# Nanobody variants against a Nocardia heavy metal transporter

The target is a heavy metal transporter from Nocardia, and the sequence used here may be a single domain of it. The binding site spans two helices and a loop that follows the first of them.

Target sequence: MSTATFSVDGLHCEGCVNTVEQSISAIPDVRSVRVDLDIKGTSTVTVDADHDMKPDEIQRALDSGGNFTVV

Starting nanobody (VHH): QWQLVESGGGLVQAGGSLRLSCTASGFEGIIIGEGWYRQTAGNEREWVAFILRNGVIYYADSVKGRFTISRDNAKNTVYLQMNSLKPEDTAVYYCAAKDRANRGDYHWGQGTPVTVSS

Predicted complex (target, then binder):
């Protein structure tokens, strides 16, 4: 079990939170996802998974959900 | 109720190929990700290949370049083309899916055994 934290730009509403959580939850071995929304800055996404999550794995899952950028 | 049915497993010599299929039926929700896990005796299931609803694909490092996952939405079927098979690929392969409503748990198929002989 690994916990990783990512800063994600582009979340501007509560609907974006659900989209980000759903997209990341679909990645293999992901157990849970939490988003601490900051609509005026970068939001913090915390991922619990059975392998070490890399930023590019997160970015790929988000690419079709909107203009979300892992920074 | 949800059913995931695997097919295509069997016995093959090293260097050979197999194509696994997983057909989903009876579900009312939206699948957000689906693909394959495998399990060898005495070990936990490990992920192999997944395809997300948005088309993004993930492969385990041990199978990259050898396995290809694809989906046929018209048939509700996910395929795993396994090429250049090695004896260490021997396992029971399980189809797995997550839906939008229950993101923490997989729905599992019954498993299909694959044996790669040297």

Residues are numbered sequentially along each chain, not by an antibody scheme. On the target, Glu21, Gln22, Ser25 and Ala26 lie in the first helix, Ile27 through Val30 in the loop, and Glu57, Arg60, Ala61 and Ser64 in the second helix. Arg31 in a strand and His51 in another loop complete the site. The nanobody meets this surface with its three variable loops (CDR1 to CDR3) and its framework residues Tyr37 and Trp47.

However plausible, the structures and binding effects described here are computed predictions, not measurements. Each round applies one or more swaps to the working design, meaning the best variant so far, and is judged against it.

## 1. Val56Asp

Val56Asp, in CDR2, is predicted to weaken binding greatly. The valine rests against target Arg60, whereas the aspartate variant has no reliable placement on the target. Although a carboxylate might seem a natural partner for arginine, it is costly to strip of water and probably replaces a nonpolar contact poorly. The starting sequence remains the working design.

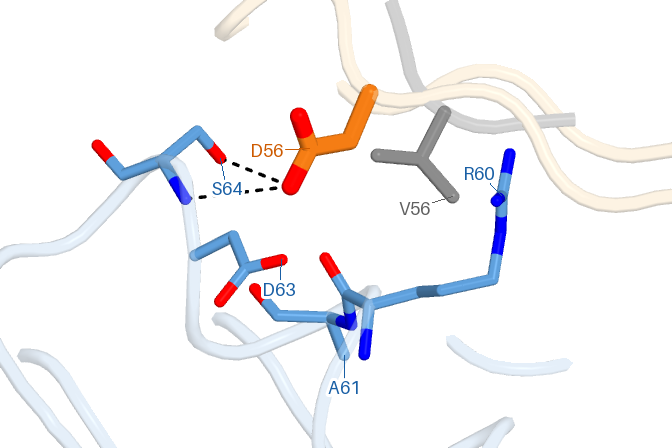
Val56Asp is shown with the old side chain in gray, the new one in orange, and target Arg60, Ala61, Asp63 and Ser64 in blue. The close-ups each come from a single predicted structure, whose polar contacts are dashed; the discussion ignores those that don't recur across predictions.

## 2. Leu52Arg

The CDR2 swap Leu52Arg gives a much poorer predicted binder. Leucine lies against target Ala26 and Ala61, bridging the two helices, and with arginine the bound arrangement becomes uncertain. These alanines offer no countercharge and probably little room for a long, charged side chain. Leucine stays.

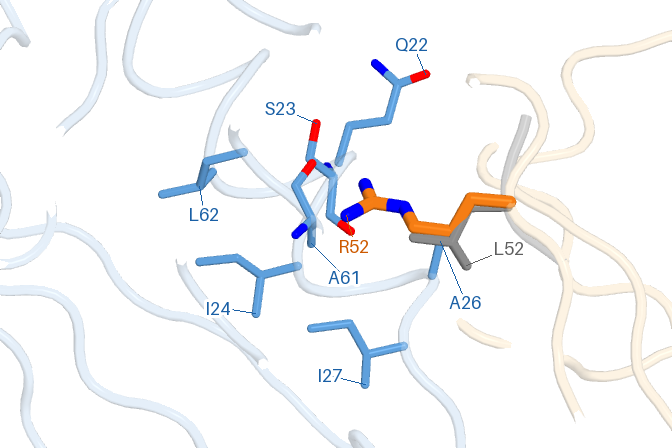
Leu52Arg, overlaid on the earlier design's pose, appears with target residues including Ala26, Ile27 and Ala61.

## 3. Lys98Leu and Arg103Tyr

Together, the CDR3 swaps Lys98Leu and Arg103Tyr are expected to hurt badly. Lys98 donates hydrogen bonds to the target backbone at Ser25 and Val30. Arg103 forms a salt bridge with target Glu21, hydrogen-bonds to Asn18 and lies along Gln22 and Ser25.

The variant cannot be placed with confidence and is set aside. Both positive charges are gone and a leucine side chain cannot hydrogen-bond, but the effects of the two swaps cannot be separated.

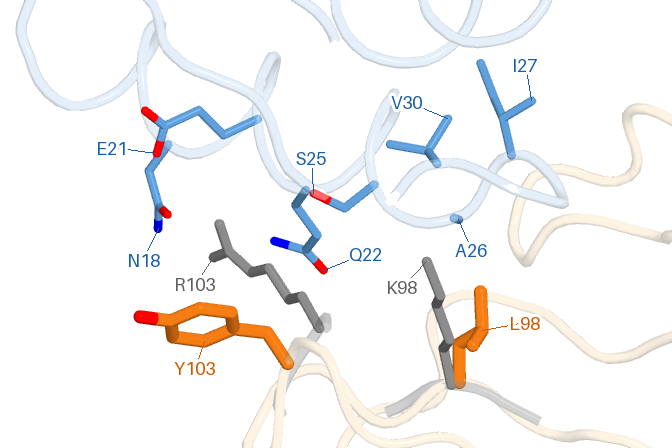
Lys98Leu and Arg103Tyr are superimposed on the earlier design's pose near target Asn18, Glu21, Gln22, Ser25 and Val30.

## 4. Arg53His and Tyr58Asn

With Arg53His and Tyr58Asn in CDR2, the variant is far inferior by the score. Arg53 only grazes target Gln22. Tyr58, by contrast, sits against target Ile27, Pro28, Glu57 and Arg60 and hydrogen-bonds to the backbone of Glu57 and Ala61.

No dependable complex emerges, and neither swap is kept. Losing the tyrosine is the likelier cause, since asparagine lacks its reach and broad ring, though this round does not isolate it.

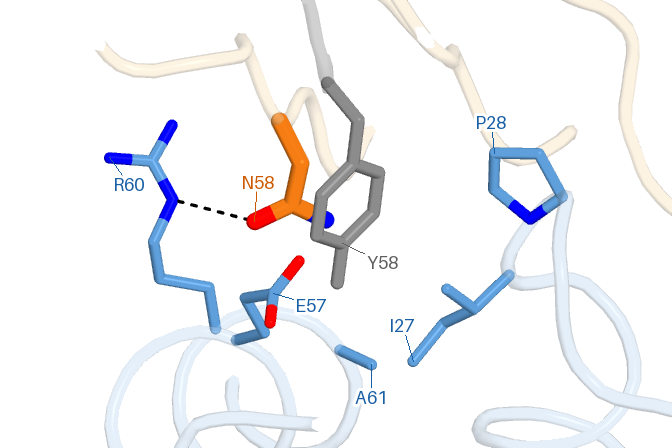
Tyr58Asn is shown among target Ile27, Pro28, Glu57, Arg60 and Ala61.

## 5. Val56Ile

Val56Ile is predicted to weaken binding sharply. The swap adds just one carbon to the CDR2 side chain that touches target Arg60, yet it leaves the nanobody's position unresolved. Since both a charged and a larger nonpolar replacement fare badly, this spot may need valine's size as well as its chemistry. Valine is retained.

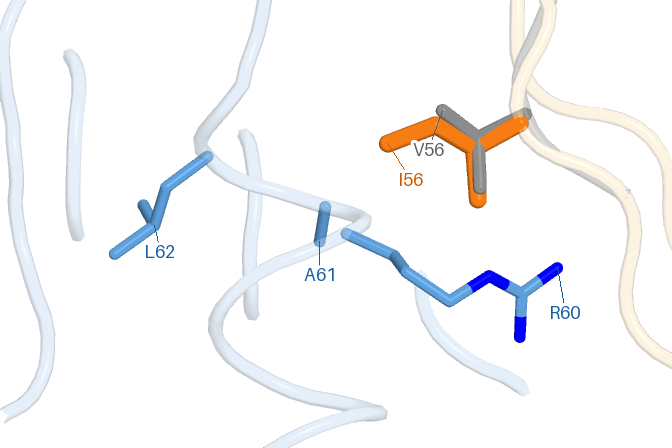
Val56Ile is laid over the earlier design's pose beside target Arg60, Ala61 and Leu62.

## 6. Tyr58Trp

Tyr58Trp on its own makes a far poorer predicted binder. Tyrosine fits between the target's loop and second helix, while the tryptophan variant finds no convincing fit. Aromatic character alone seems insufficient: the indole is bulkier and has no hydroxyl to offer the target backbone. The working design is unchanged.

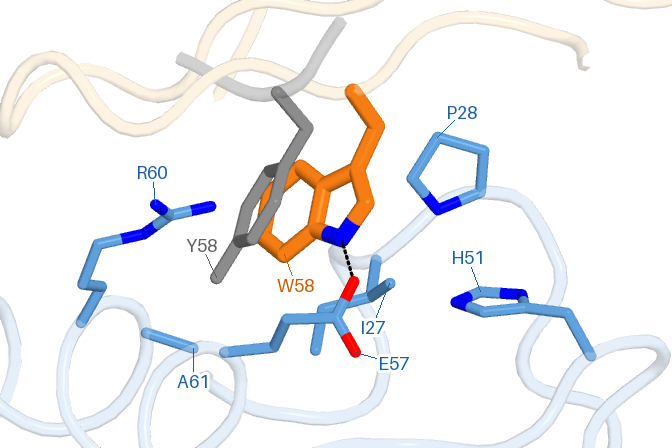
Tyr58Trp is drawn with target Ile27, Pro28, His51, Glu57, Arg60 and Ala61.

## 7. Ile57Leu

Ile57Leu, in CDR2, is expected to help. Both residues hydrogen-bond to target Arg60 through their own backbone, so the side chain adds no direct contact. Elsewhere, binder Leu52 now reaches target Ile27, and binder Trp47 loses its hydrogen bond to target Asp29.

Moving the side-chain branch away from the backbone may let CDR2 settle differently, but the contacts do not clearly explain the gain. Leu57 enters the working design.

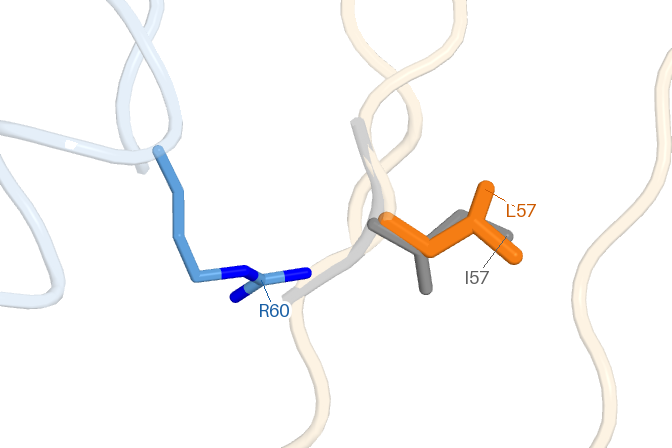
Ile57Leu is shown next to target Arg60.

## 8. Asn54Ser

The CDR2 swap Asn54Ser leaves predicted binding about the same. Asparagine leans on target Ser64 and hydrogen-bonds both to it and to the backbone of Ala61, while the shorter serine keeps only the bond to Ser64. Binder Trp47 regains its bond to target Asp29, and binder Leu52 loses contact with target Ile27.

These changes may offset one another, or the extra asparagine contacts may be worth little. The working design keeps Asn54.

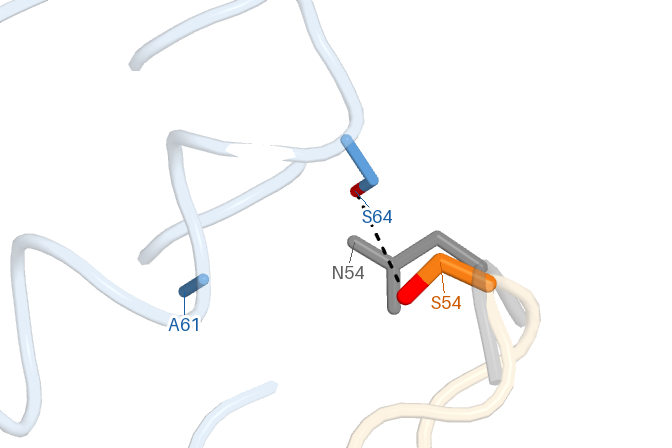
Asn54Ser appears beside target Ala61 and Ser64.

## 9. Gly33Ser

In CDR1, Gly33Ser is predicted to strengthen binding. Glycine scarcely reaches target Ala26, whereas serine sits against it and hydrogen-bonds to its backbone. A small hydroxyl-bearing side chain plausibly fills a gap and satisfies an exposed backbone group at the end of the helix. Ser33 is carried forward with Leu57.

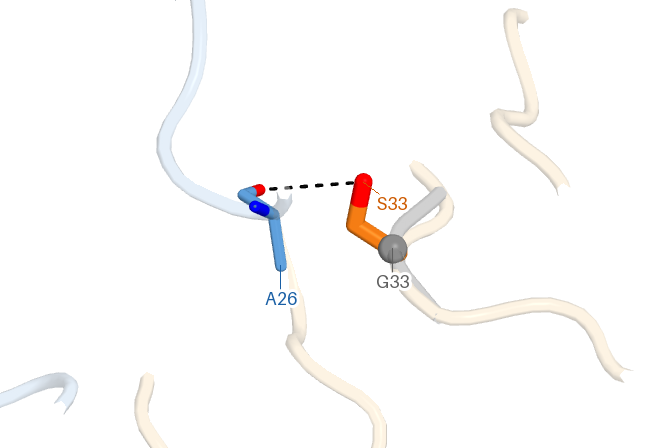
Gly33Ser is shown with target Ala26.

## 10. Ser33Ala and Tyr58Leu

Combining Ser33Ala in CDR1 with Tyr58Leu in CDR2 is expected to hurt severely. Ser33 bonds to the target backbone at Ala26, and Tyr58 does so at Glu57 and Ala61. The swaps remove both hydroxyls, along with the ring that covers target Ile27 and Pro28, and the variant has no trustworthy bound model. Either loss could contribute, and both swaps are dropped.

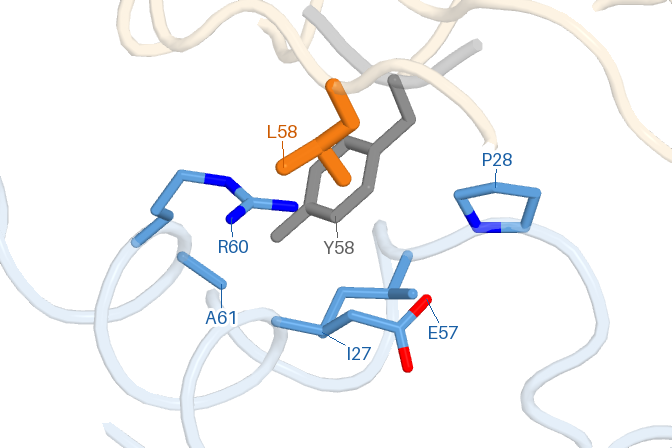
Tyr58Leu is drawn alongside target Ile27, Pro28, Glu57, Arg60 and Ala61.

## 11. Lys98Met and Arg103Lys

The CDR3 pair Lys98Met and Arg103Lys is much inferior by the score. Methionine only brushes target Ser25, giving up lysine's hydrogen bonds to the Ser25 and Val30 backbone. In the current working design Arg103 simply rests on target Gln22 and Ser25, and Lys103 does the same. Binder Tyr37 also loses its bond to the backbone of target Asp29, and binder Trp47 its contact with target His51.

Methionine resembles lysine in shape but lacks the charged amino group, which points to position 98 as the probable cause without proving it. Neither swap is adopted.

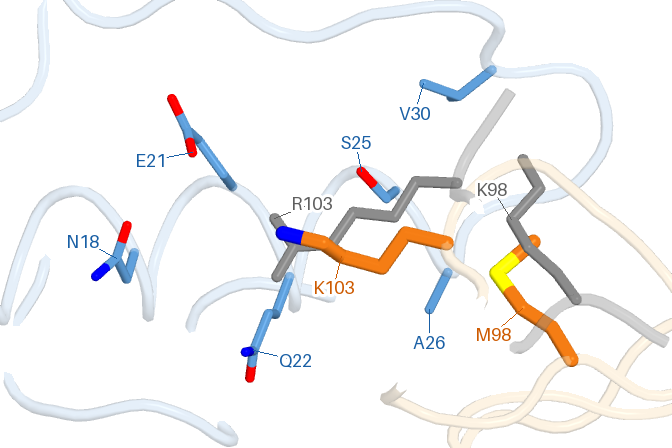
Lys98Met and Arg103Lys appear with target residues including Glu21, Gln22, Ser25 and Val30.

## 12. Lys98Phe

Lys98Phe alone yields a much poorer predicted binder. A rigid nonpolar ring replaces the amino group that bonds to the backbone of target Ser25 and Val30, and no well-defined complex results. This isolates position 98 and suggests that these backbone carbonyls need a hydrogen-bond donor, in line with the leucine and methionine variants. Lys98 stays.

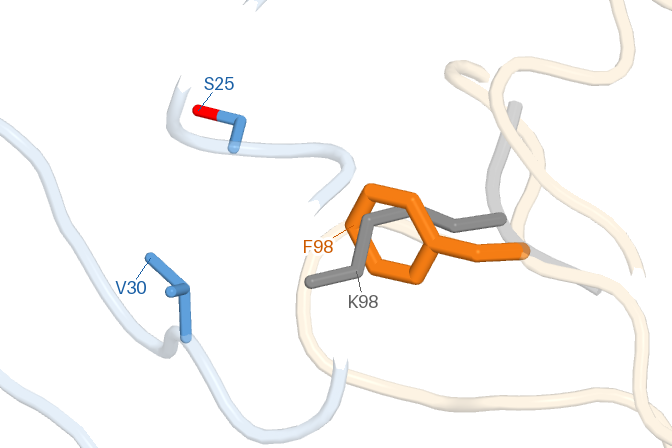
Lys98Phe is shown near target Ser25 and Val30.

## 13. Phe50Ile and Tyr58Phe

Phe50Ile and Tyr58Phe, both in CDR2, are predicted to weaken binding substantially. Ile50 still touches target Pro28. Phe58 keeps the ring contacts with target Ile27, Pro28 and Glu57 but loses the hydrogen bonds to the Glu57 and Ala61 backbone.

Binder Arg103 gains a salt bridge with target Glu21. However, binder Tyr37 loses its bond to the backbone of target Asp29, and binder Trp47 no longer rests on Asp29 or His51. The missing hydroxyl is a plausible cause, although the smaller residue at position 50 may also unsettle the framework contacts. The pair is discarded.

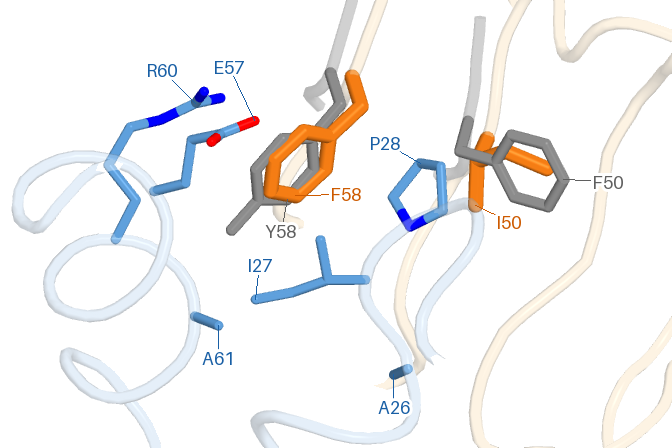
Phe50Ile and Tyr58Phe are drawn with target Ala26, Ile27, Pro28, Glu57, Arg60 and Ala61.

## 14. Phe50Tyr and Arg100Gln

A variant carrying Phe50Tyr in CDR2 and Arg100Gln in CDR3 is far inferior by the score. Tyr50 keeps the contact with target Pro28, adds one with Ile27 and hydrogen-bonds to Glu57. Arg100 lies against target Gln22, but Gln100 makes no lasting contact.

Added contacts evidently do not guarantee a better prediction. Burying the new hydroxyl may be costly, or the arginine's reach and charge may matter. Phe50 and Arg100 both remain.

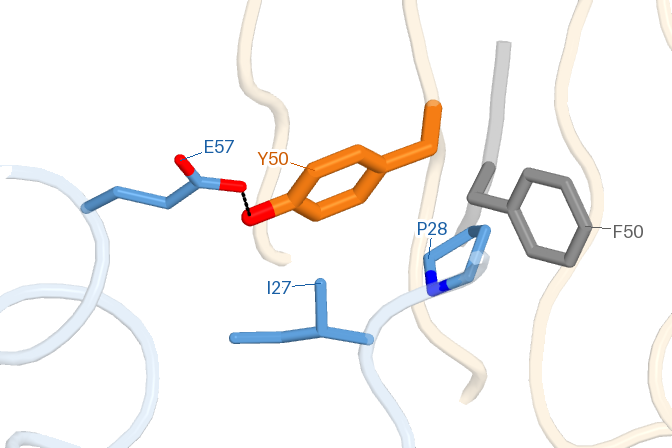
Phe50Tyr is shown beside target Ile27, Pro28 and Glu57.

## 15. Tyr58Phe and Lys98Arg

Tyr58Phe in CDR2 with Lys98Arg in CDR3 is expected to hurt considerably. Phe58 lies against target Ile27, Pro28, Glu57 and Arg60, again without tyrosine's hydrogen bonds. Arg98 preserves the bonds to the target backbone at Ser25 and Val30 and adds one at Ile27. Binder Trp47 loses contact with target His51, as binder Arg103 does with target Gln22.

Both Phe58 variants fare badly, which supports a role for the hydroxyl, but the bulkier Arg98 may share the blame. The working design stands.

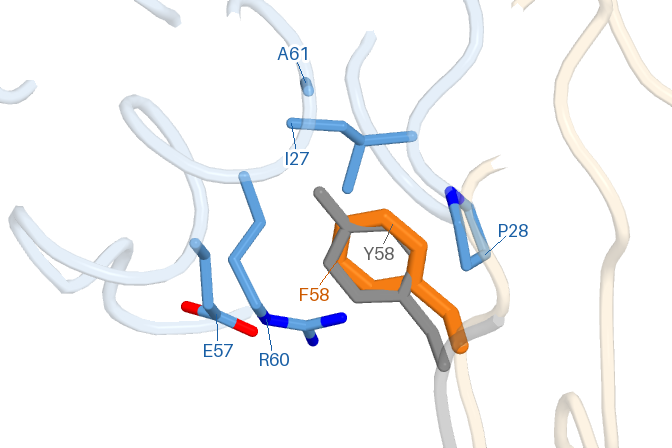
Tyr58Phe appears among target Ile27, Pro28, Glu57, Arg60 and Ala61.

## 16. Asn54Ser and Arg103Leu

Asn54Ser in CDR2 and Arg103Leu in CDR3 together give a better predicted binder. Ser54 only skims target Ser64, without asparagine's hydrogen bonds to that residue and the Ala61 backbone. Leu103 keeps arginine's contact with target Ser25 but not the one with Gln22.

Since contacts are only lost, they do not explain the gain. Asn54Ser is neutral on the earlier working design in round 8, which hints that Leu103 matters more, perhaps because it is less flexible and cheaper to bury than arginine. It is not tested alone, however. Both swaps are kept.

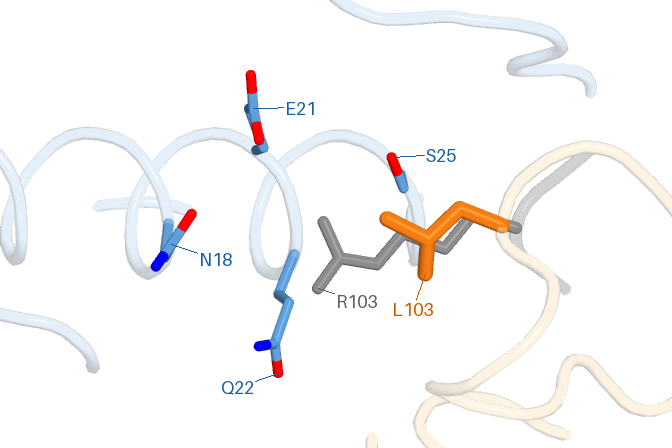
Arg103Leu is shown with target Asn18, Glu21, Gln22 and Ser25.

## The resulting design and what the target favors

The best design overall is the round 16 variant, which carries Gly33Ser, Asn54Ser, Ile57Leu and Arg103Leu. It is a far better predicted binder than the starting nanobody, and its interface is modelled with moderate confidence.

Final sequence: QWQLVESGGGLVQAGGSLRLSCTASGFEGIIISEGWYRQTAGNEREWVAFILRSGVLYYADSVKGRFTISRDNAKNTVYLQMNSLKPEDTAVYYCAAKDRANLGDYHWGQGTPVTVSS

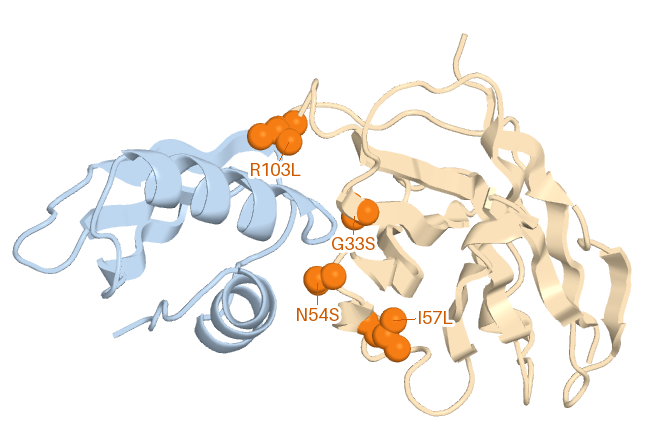
The whole final complex is shown with the target in pale blue, the binder in pale orange, and the side chains that differ from the start as orange spheres.

The predictions favor a binder that hydrogen-bonds to the target's exposed backbone. Binder Tyr58 and Lys98 have the strongest support. Tyrosine combines a ring against target Ile27 and Pro28 with bonds to the second helix, and lysine brings a slender, charged donor to target Ser25 and Val30. Binder Ser33 adds a small donor at target Ala26. Binder Tyr37 and Tyr106 bond to the backbone of target Asp29 and binder Trp47 covers Pro28, Asp29 and His51, though these three binder positions are never varied.

Around these bonds, the predictions favor closely fitting nonpolar side chains on the binder: Leu52 against target Ala26, Val56 against Arg60 and, less certainly, Phe50 against Pro28. Leucine is also preferred at binder position 57 and, alongside Ser54, at position 103, so a salt bridge to target Glu21 appears dispensable.

The changes to avoid, by these predictions, are added charge or bulk at binder positions 52 and 56, a nonpolar residue at 98, and replacement of Tyr58. Even conservative swaps deserve caution, because a nearly identical side chain can be predicted to bind much more weakly at this site.